# Reading a Charged Binding Site: An Antibody Fv on an Ig-like Domain

The target is a FlgD/Vpr Ig-like domain-containing protein from Bacteria division TA06. Its binding site poses a mixed chemical problem. Acidic residues E83, E85 and D86 lie close in sequence to F87, T88 and A89, while basic R33 and R81, aromatic W53 and H30 complete the surface. A binder must pair charges of both signs, satisfy polar backbone groups and cover nonpolar patches.

Every structure and every outcome here was computed, with binding judged from modelled complexes; nothing was measured at the bench.

Target sequence: MLLTPKTYFLGQNKPNPFQMTTSISYALPHGSRVTLGVYNIVGQLVRTVVDEWQPANVYSVAWDGRDEHGREVASGVYIYRLETEDFTATRKMVTLK

The binder is an antibody Fv. H: marks its heavy chain and L: its light chain, each numbered sequentially as shown; residues without a prefix belong to the target.

Starting binder sequence: VH: EVQLQQSGPVLVKPGASVKISCKASGYDVENYPIHWVRQSNGKSLEWIGRIALLDGGASYKHNFKDKASLTVDKSSSTAYMELHSLTSEDSAVYYCARLAHGYWGQGTTLTVSS VL: QAVVTQESALTTSPGETVTLTCRSSTGAVTEGNNANWVQEKPDHLFTGLIAGDNRRAPGVPARFSGSLIGDKAALTITGAQTEDEAIYFCALRYDFVSVFGGGTKLTVL

Predicted structure:
């Protein structure tokens, strides 16, 4: 880690739309307990991607388009939500299966 | 300049409900949760819960789960705490705070008296 | 349920270095407990001093520092001043819940 981020940030997933796998990036300026969850458009939790303490850094994590039971999700719009004690943000992503 | 401005003191009878406000300004308010804390008669601080102004997501300490309800009005950058079924044991000074940045509201004194 | 314990009182003198501690009933305090330190002065004036990750809050004098020492979180005041006479609370985070200690009354004589 050569540079510590100055602010919290939640990035747009890439690729978007995606077919198989997408990467979600975010930045933590301070050590934080992080939850990154994927939700469908009605607000139901589909997948917990991150749920752990993480030091200050820039992160990139993958989502394979599967729910907590390993089943592929339907094509459509999904929301991912980054939450720490100190910061909350959401963004939308699109999967085309 | 960061400010957390709370509503004024409240005197109510046992069994009542009260709603305390906390207006946040001077920063990017919607992405930073507001914490609620109380201090009774110079005793230790008790953490009640936190709420994100972005989407109203809230977490509560277990013993306050049925006592307090946290809400937000995003358009006015205001967090609210409603306290239910008040008893004299709920008399305290209630604070909103942005713990990660060390900013505290001025406090709201709640007195529950018959 | 977690209990957070602080010294009830400490006395120091101007210019001295004093360390306040914060202990968790669940075990050693770690970075994941995001220790926060708060100062209470007369008329219920609360000011945050140290945020999680031992970060000094904006405008807080450099004589205040946070650390982990042994199994505890610690607040160190290097070169205490008479204006530092106050009550100091720590809070430790357990998942999304925070728990405050009982506070330490610091007297500066």
């Amino acid at each position: 880690m050569l540079l510590t981020p100055k602010t919290y940030f939640l990035g747009q997933n890439k690729p978007n739309p995606f077919q198989m796998t997408t990467s979600i990036s975010y930045a933590l300026p301070h050590g934080s307990r992080v939850t990154l969850g994927v939700y469908n458009i009605v607000g139901q939790l589909v997948r917990t991607v991150v749920d752990e303490w993480q030091p200050a850094n820039v992160y990139s994590v993958a989502w394979d388009g599967r729910d907590e039971h390993g089943r592929e999700v339907a094509s459509g719009v999904y929301i991912y939500r980054l939450e720490t004690e100190d910061f909350t943000a959401t963004r939308k992503m699109v999967t085309l299966k | 300049e960061v400010q957390l401005q709370q509503s004024g003191p409240v005197l109510v009878k046992p069994g009542a409900s009260v709603k305390i406000s906390c207006k946040a300004s001077g920063y990017d308010v919607e992405n930073y949760p507001i914490h609620w804390v109380r201090q009774s008669n110079g005793k230790s601080l008790e953490w009640i819960g936190r709420i994100a102004l972005l989407d109203g997501g809230a977490s509560y300490k277990h013993n306050f789960k049925d006592k307090a309800s946290l809400t937000v009005d995003k358009s006015s950058s205001t967090a609210y705490m409603e306290l239910h079924s008040l008893t004299s044991e709920d008399s305290a000074v209630y604070y909103c705070a942005r713990l990660a940045h060390g900013y505290w509201g001025q406090g709201t004194t709640l007195t529950v008296s018959s | 349920q977690a209990v957070v314990t602080q010294e009830s009182a400490l006395t120091t003198s101007p210019g001295e270095t004093v360390t306040l501690t914060c202990r968790s009933s669940t075990g050693a305090v770690t970075e994941g407990n995001n220790a926060n330190w708060v100062q209470e002065k007369p008329d219920h004036l609360f000011t945050g001093l140290i945020a999680g990750d031992n970060r000094r809050a904006p405008g807080v004098p450099a004589r205040f520092s946070g650390s982990l020492i042994g199994d505890k979180a610690a607040l160190t005041i290097t070169g205490a001043q008479t204006e530092d006479e106050a009550i100091y609370f720590c809070a430790l985070r357990y998942d999304f819940v925070s728990v405050f200690g009982g506070g330490t009354k610091l007297t500066v004589l």

In this first parent sequence, H:R50 paired with E83, L:R93 with E85, H:D55 with R81 and L:D95 with R33. H:N31 and H:L54 covered the F87–A89 stretch.

## Step 1: H:R50K/L:N34K

H:R50, in CDR-H2, formed a salt bridge with E83 and a side-chain H-bond to the backbone of T84. L:N34, in CDR-L1, H-bonded to E85. With both changed to lysine, the variant came out behind in the prediction, and the parent sequence stayed. The model could not place either lysine reliably. Positive charge should suit this acidic patch, so charge alone does not explain the loss.

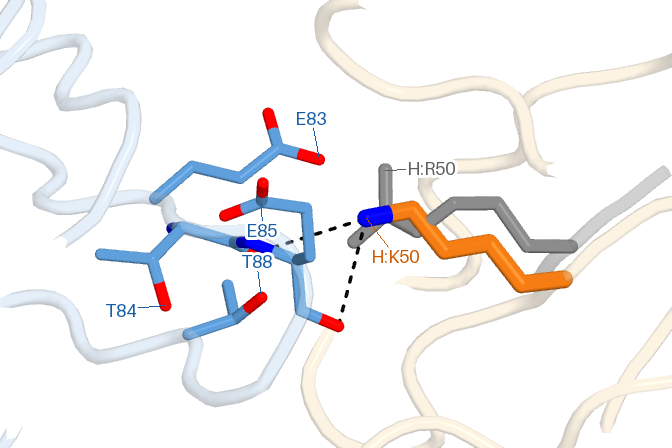
Close-up of H:R50K, with the old side chain in gray, the new one in orange and target residues E83, T84, E85 and T88 in blue. Throughout, dashed lines are the polar contacts of just the one model drawn; the description keeps to bonds found in a majority of the models.

## Step 2: H:N31R/L:R55N

H:N31, in CDR-H1, packed against F87 and H-bonded to the backbone of T88 through both its own backbone and its side chain. L:R55, in CDR-L2, stacked on and H-bonded to H30. The double substitution was predicted to weaken binding and was dropped. Neither new residue had a trustworthy position; one possible cause is the loss of asparagine's small polar side chain beside T88.

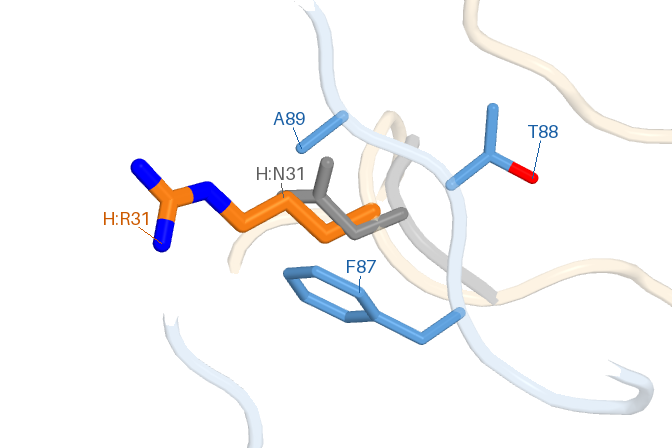
Close-up of H:N31R beside target residues F87, T88 and A89.

## Step 3: H:N31L/L:N34S

The same H:N31 was replaced by leucine, and L:N34, the partner of E85, by serine. Predicted affinity was lower, so the parent sequence was kept. The new contacts could not be read with confidence. Leucine's side chain cannot H-bond, which may have cost the link to T88's backbone.

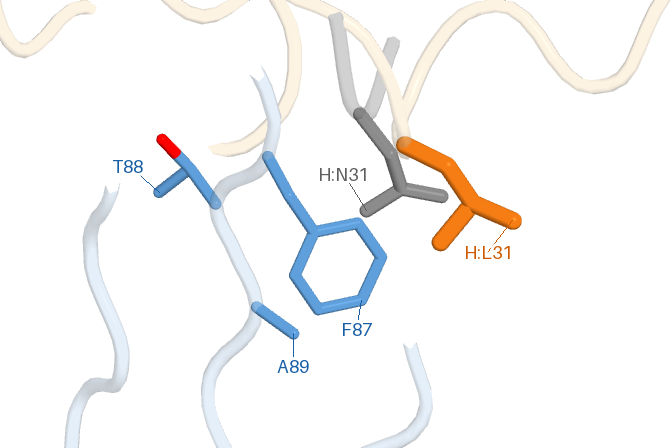
Close-up of H:N31L beside target residues F87, T88 and A89.

## Step 4: H:N31W/L:G32K

Here tryptophan took the place of H:N31, with its F87 and T88 contacts, while lysine replaced L:G32, a CDR-L1 residue that only grazed W53. The modelled interface deteriorated, and the pair was not carried forward. Its pose was too uncertain to interpret. Tryptophan is far bulkier than asparagine and may not have fitted the same space.

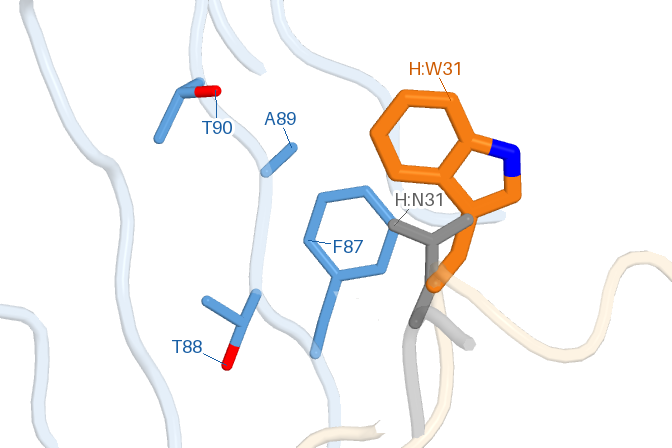
Close-up of H:N31W with target residues F87, T88, A89 and T90.

## Step 5: H:L54T/L:E31I

H:L54, in CDR-H2, covered T88 and A89; L:E31, in CDR-L1, lay against W53. Threonine and isoleucine replaced them. The result was a large predicted loss, and the parent sequence stood. No dependable contacts emerged for either residue. Threonine is smaller and more polar than leucine, so it may have covered A89 less well, though the partner substitution clouds the point.

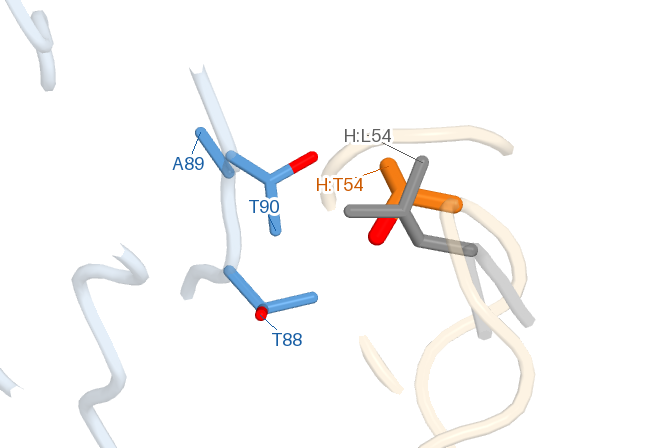
Close-up of H:L54T with target residues T88, A89 and T90.

## Step 6: H:N31K/L:G32Y

Lysine replaced H:N31, the residue touching F87 and T88, and tyrosine replaced L:G32 near W53. This variant, too, fell behind the parent sequence in the prediction and was set aside. The modelled placement was again unreliable. Lysine is longer than asparagine and carries a charge, either of which may have disturbed the contacts with T88.

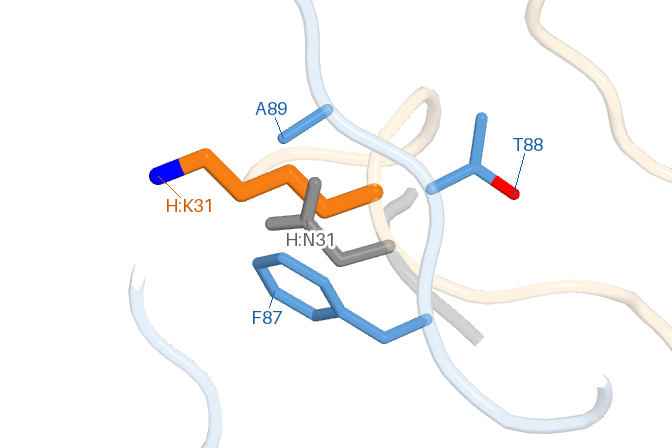
Close-up of H:N31K beside target residues F87, T88 and A89.

## Step 7: H:D55G/L:R93N

H:D55, in CDR-H2, held a salt bridge with R81. L:R93, in CDR-L3, packed on E85 and paired with its charge. After substitution, predicted affinity was essentially unchanged, and the parent sequence was retained. H:G55 merely brushed T88 and L:N93 brushed E85. H:L54 also lost its packing on T88 and A89, and L:D53 its H-bond to the backbone of G31. The contacts do not explain why so many losses carried no predicted penalty.

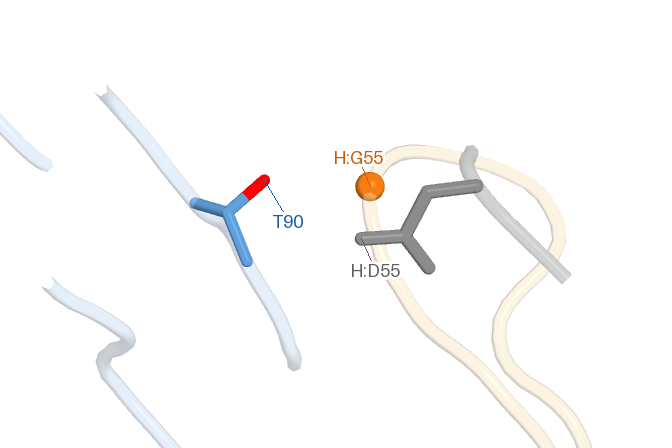
Close-up of H:D55G near target residue T90, with the old binder laid onto the new pose.

## Step 8: L:R93Y/L:S98E

Tyrosine replaced L:R93, the salt-bridge partner of E85, and glutamate replaced L:S98, a CDR-L3 neighbor just within reach of E85. The prediction showed no meaningful change, so nothing was carried forward. L:Y93 packed on R33 and E85, while L:E98 brought like charge close to E85. H:H101 now packed on D86, and L:N36 H-bonded to E85. These gains may have offset the lost salt bridge.

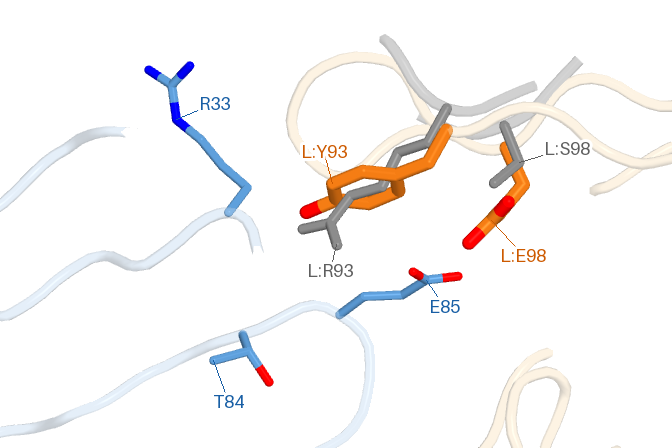
Close-up of L:R93Y/L:S98E with target residues R33, T84 and E85.

## Step 9: H:L54I/L:G32K

Isoleucine replaced H:L54, which packed on T88 and A89, and lysine replaced L:G32, at the margin of W53. The variant came out far ahead in the prediction and became the new parent sequence. H:I54 packed on T88, and L:K32 now lay against W53. The H-bonds from H:R50 to T84's backbone and from L:D53 to G31's backbone disappeared. Lysine's long chain offers W53 more contact than glycine can, a likely contribution, but the two effects cannot be separated.

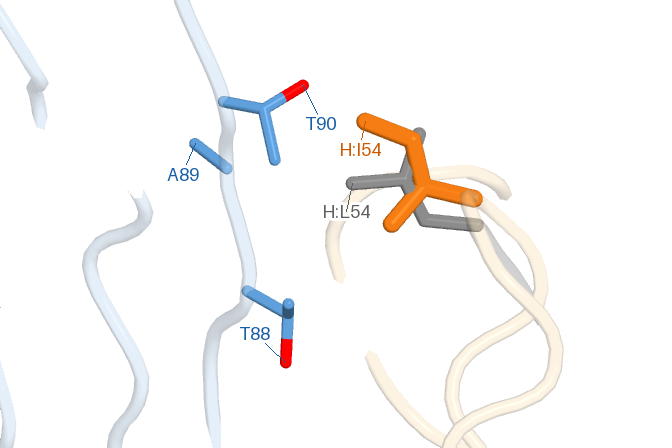
Close-up of H:L54I with target residues T88, A89 and T90.

## Step 10: H:R50I/H:G57K

In the new parent sequence, H:R50 still paired with E83 and packed on E85, while H:G57, also in CDR-H2, barely met R81. Isoleucine and lysine replaced them. The modelled interface improved plainly, and both substitutions were kept. H:I50 only skimmed E85. H:K57 formed a salt bridge with E83 and packed along R81 despite their like charges. H:H101 gained packing on D86; H:H35 lost E85, and L:F96 lost E83 and T84. H:K57 probably took over the pairing with E83 that H:R50 had supplied.

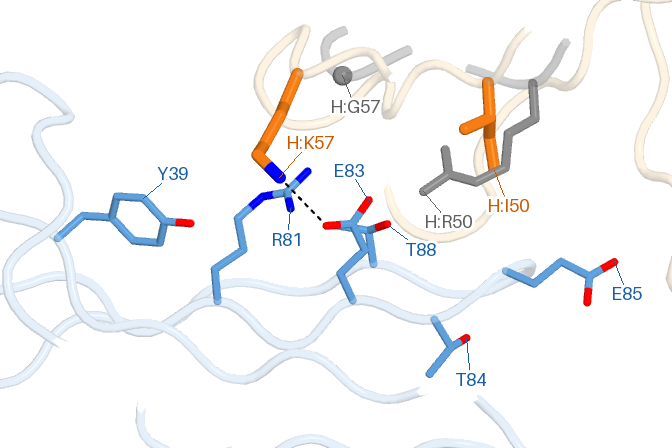
Close-up of H:R50I/H:G57K with target residues Y39, R81, E83, T84, E85 and T88.

## Step 11: H:N31I/H:K57Y

H:N31, unchanged in its F87 and T88 contacts, became isoleucine; H:K57, the new partner of E83, became tyrosine. Binding was predicted to weaken greatly, and the parent sequence stayed. No reliable pose was available to show new contacts. Isoleucine cannot supply a side-chain H-bond, and tyrosine lacks the positive charge that paired with E83; either may have mattered.

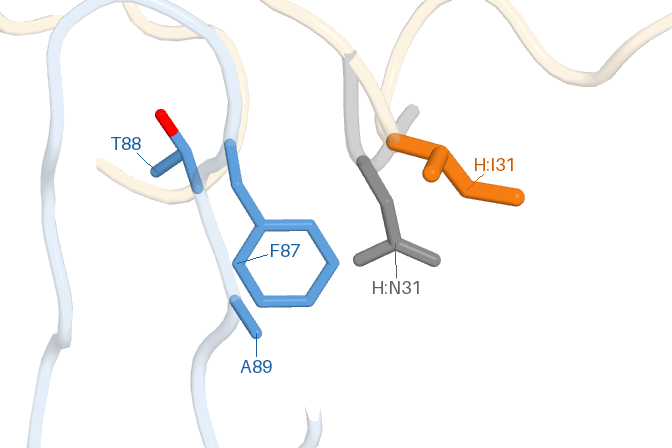
Close-up of H:N31I near target residues F87, T88 and A89, with the variant laid onto the earlier design's pose.

## Step 12: L:N34S/L:F96V

L:N34 now H-bonded to the backbone of G31, and L:F96, in CDR-L3, packed on R33. Serine and valine replaced them. There was a predicted loss, and the pair was rejected. L:S34 only skimmed G31 and E85, and L:V96 kept no lasting contact. L:R93 regained its salt bridge with E85, but L:D95 came near the like-charged D51. Valine's smaller side chain probably could not cover R33 as phenylalanine had.

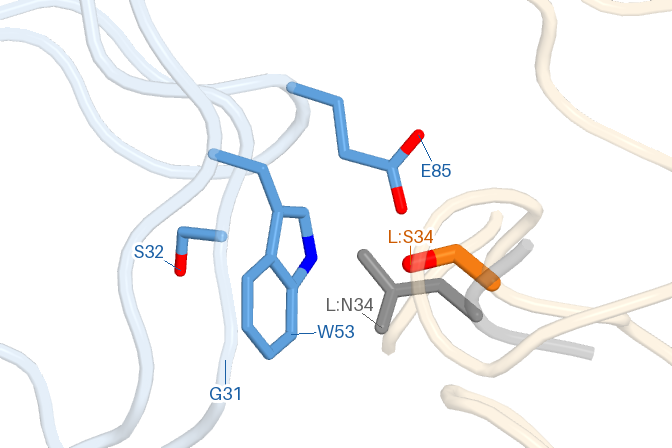
Close-up of L:N34S with target residues G31, S32, W53 and E85.

## Step 13: H:P33A/H:I50R

H:P33, in CDR-H1, packed on D86 and F87, and H:I50 lightly touched E85. Alanine and arginine replaced them. Predicted affinity was lower, leaving the parent sequence in place. H:A33 made a backbone-to-backbone H-bond with D86, and H:R50 formed a salt bridge with E83. H:Y32 also reached Y8, and L:R93 paired with E85. These gains do not account for the loss, though alanine's smaller surface may have given up useful packing.

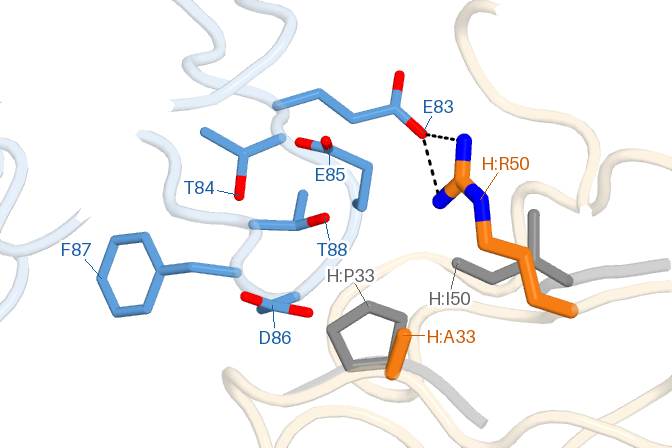
Close-up of H:P33A/H:I50R with target residues E83, T84, E85, D86, F87 and T88.

## Step 14: H:P33L/L:D95E

Leucine replaced H:P33, which packed on D86 and F87, and glutamate replaced L:D95, the CDR-L3 partner of R33. The variant landed far behind in the prediction and was discarded. H:L33 packed on D86, F87 and T88 and made a backbone-to-backbone H-bond with D86. L:N34 H-bonded to E85, but L:E95 hardly met R33. Losing that salt bridge is a plausible cause; glutamate keeps the charge but is longer.

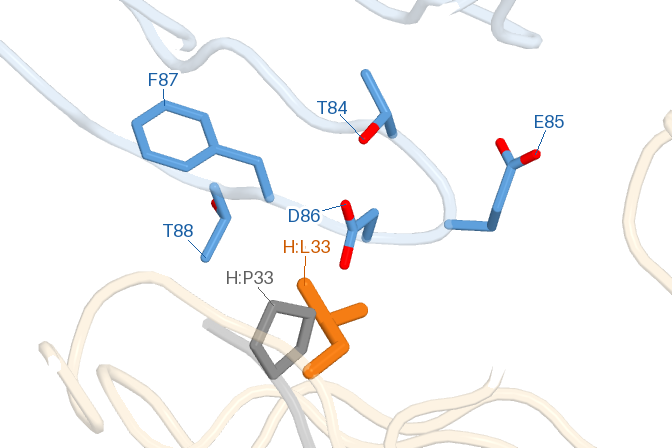
Close-up of H:P33L with target residues T84, E85, D86, F87 and T88.

## Step 15: H:P33N/H:L53M

Asparagine replaced H:P33, and methionine replaced H:L53, a CDR-H2 residue without a lasting target contact. The pair was predicted to strengthen binding, a plain gain, and became the parent sequence. H:N33's side chain H-bonded to the backbones of T84 and E85 and to T88, while its backbone H-bonded to that of D86. It still packed on D86 and F87. H:Y32 reached Y8 and H:H35 packed on E85, though H:A100 lost D86. H:M53 remained without steady contact. Asparagine's polar side chain probably suits this stretch better than proline's nonpolar ring.

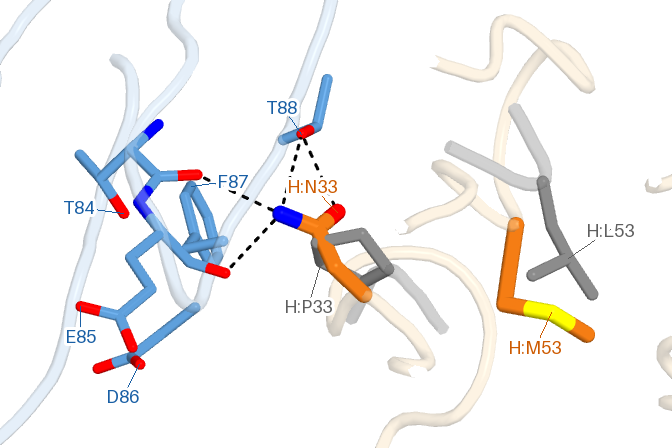
Close-up of H:P33N/H:L53M with target residues T84, E85, D86, F87 and T88.

## Step 16: H:N31E/H:I50V

Glutamate replaced H:N31, still bound to T88 and F87, and valine replaced H:I50, now packed on E85. The modelled interface deteriorated, and the parent sequence was kept. H:E31 packed on F87 and A89 and retained the backbone-to-backbone H-bond with T88, but not the side-chain one. H:V50 barely met E85, and H:H35 lost it. L:D53 gained contacts with H30 and G31, and L:R93 paired with D86. The missing side-chain H-bond is a likely weakness.

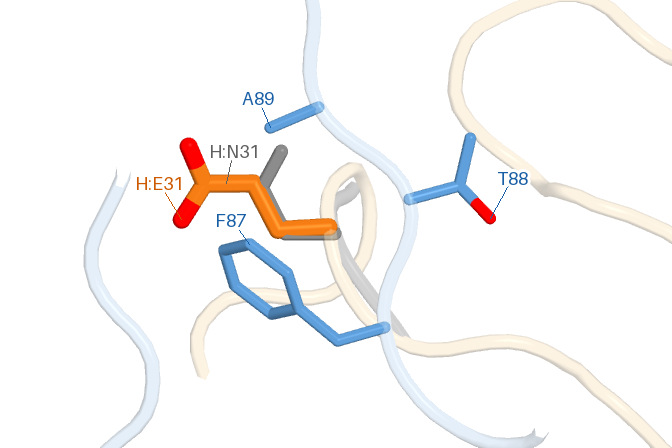
Close-up of H:N31E beside target residues F87, T88 and A89.

## Step 17: H:D55Y/L:K32N

Tyrosine replaced H:D55, the partner of R81, and asparagine replaced L:K32, which packed on W53. A large predicted loss followed, and neither change was retained. H:Y55 packed on R81 and T88 and H-bonded to E83; L:N32 still touched W53. Elsewhere, H:K57 lost R81, while L:D95 and L:F96 both lost R33. Since H:D55G had also removed the R81 salt bridge without a clear penalty, the losses at R33 may matter more here.

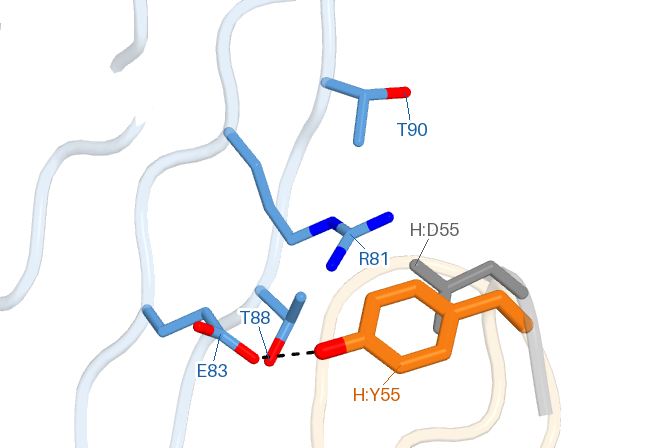
Close-up of H:D55Y with target residues R81, E83, T88 and T90.

## Step 18: H:N31H/H:N33A

Histidine replaced H:N31, and alanine replaced H:N33 with its H-bonds to T84, E85 and T88. Predicted binding was much weaker, so the parent sequence remained. H:H31 packed on F87, T88 and A89 and, like H:A33 with D86, kept its backbone-to-backbone H-bond. The side-chain H-bonds at both positions were gone. The whole pose shifted, H:H35 lost E85, and H:I54 lost A89. Missing polar side-chain contacts probably contributed.

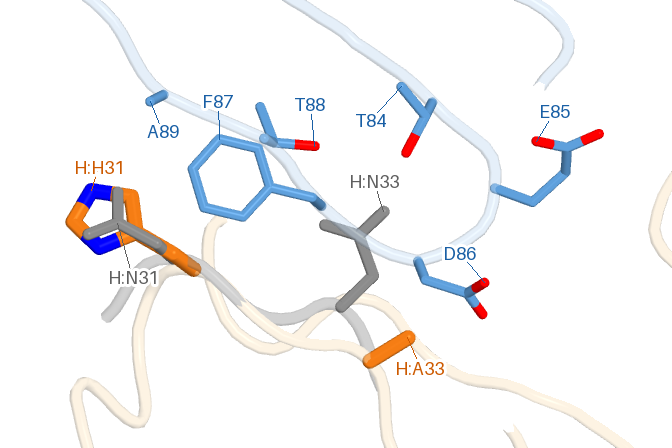
Close-up of H:N33A/H:N31H with target residues T84, E85, D86, F87, T88 and A89.

## What this target wants from a binder

The best design overall was the one from step 15, predicted to bind far better than the starting sequence. It carries H:P33N/H:R50I/H:L53M/H:L54I/H:G57K/L:G32K.

Final binder sequence: VH: EVQLQQSGPVLVKPGASVKISCKASGYDVENYNIHWVRQSNGKSLEWIGIIAMIDGKASYKHNFKDKASLTVDKSSSTAYMELHSLTSEDSAVYYCARLAHGYWGQGTTLTVSS VL: QAVVTQESALTTSPGETVTLTCRSSTGAVTEKNNANWVQEKPDHLFTGLIAGDNRRAPGVPARFSGSLIGDKAALTITGAQTEDEAIYFCALRYDFVSVFGGGTKLTVL

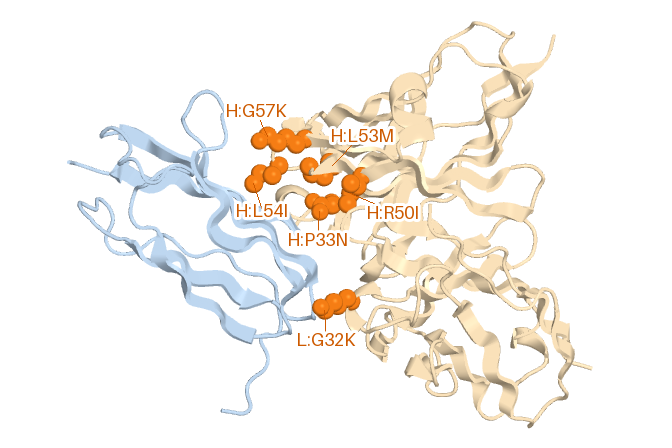
The whole final complex, with the target in pale blue, the binder in pale orange and the side chains that differ from the start as orange spheres.

The predictions favor small, polar asparagines at H:31 and H:33, facing the T84–T88 stretch. Every replacement tried at H:31 fell behind, whether charged, aromatic or aliphatic, though always alongside another substitution. At H:33, asparagine came out ahead of proline, while variants with alanine or leucine lost ground.

H:54 favors a nonpolar side chain over T88 and A89; threonine appeared only in a much weaker variant. At H:50, isoleucine beside E85 did best in combination with H:K57, whose positive charge can lie near E83. In the final model H:K57 packs on R81 without that salt bridge, so its exact role is uncertain.

On the light chain, the predictions favor aspartate at L:95 to pair with R33, phenylalanine at L:96 to cover it, and lysine at L:32 against W53. The evidence for each comes from paired substitutions. L:R93 and H:D55 look more tolerant, since some replacements there changed little, but tyrosine at H:55 accompanied a large loss.

What to avoid, on these predictions, is trading the asparagine H-bonds for bulk or charge, or disturbing the contacts at R33. A new salt bridge is no guarantee: H:I50R gained one with E83 and its variant still fell behind.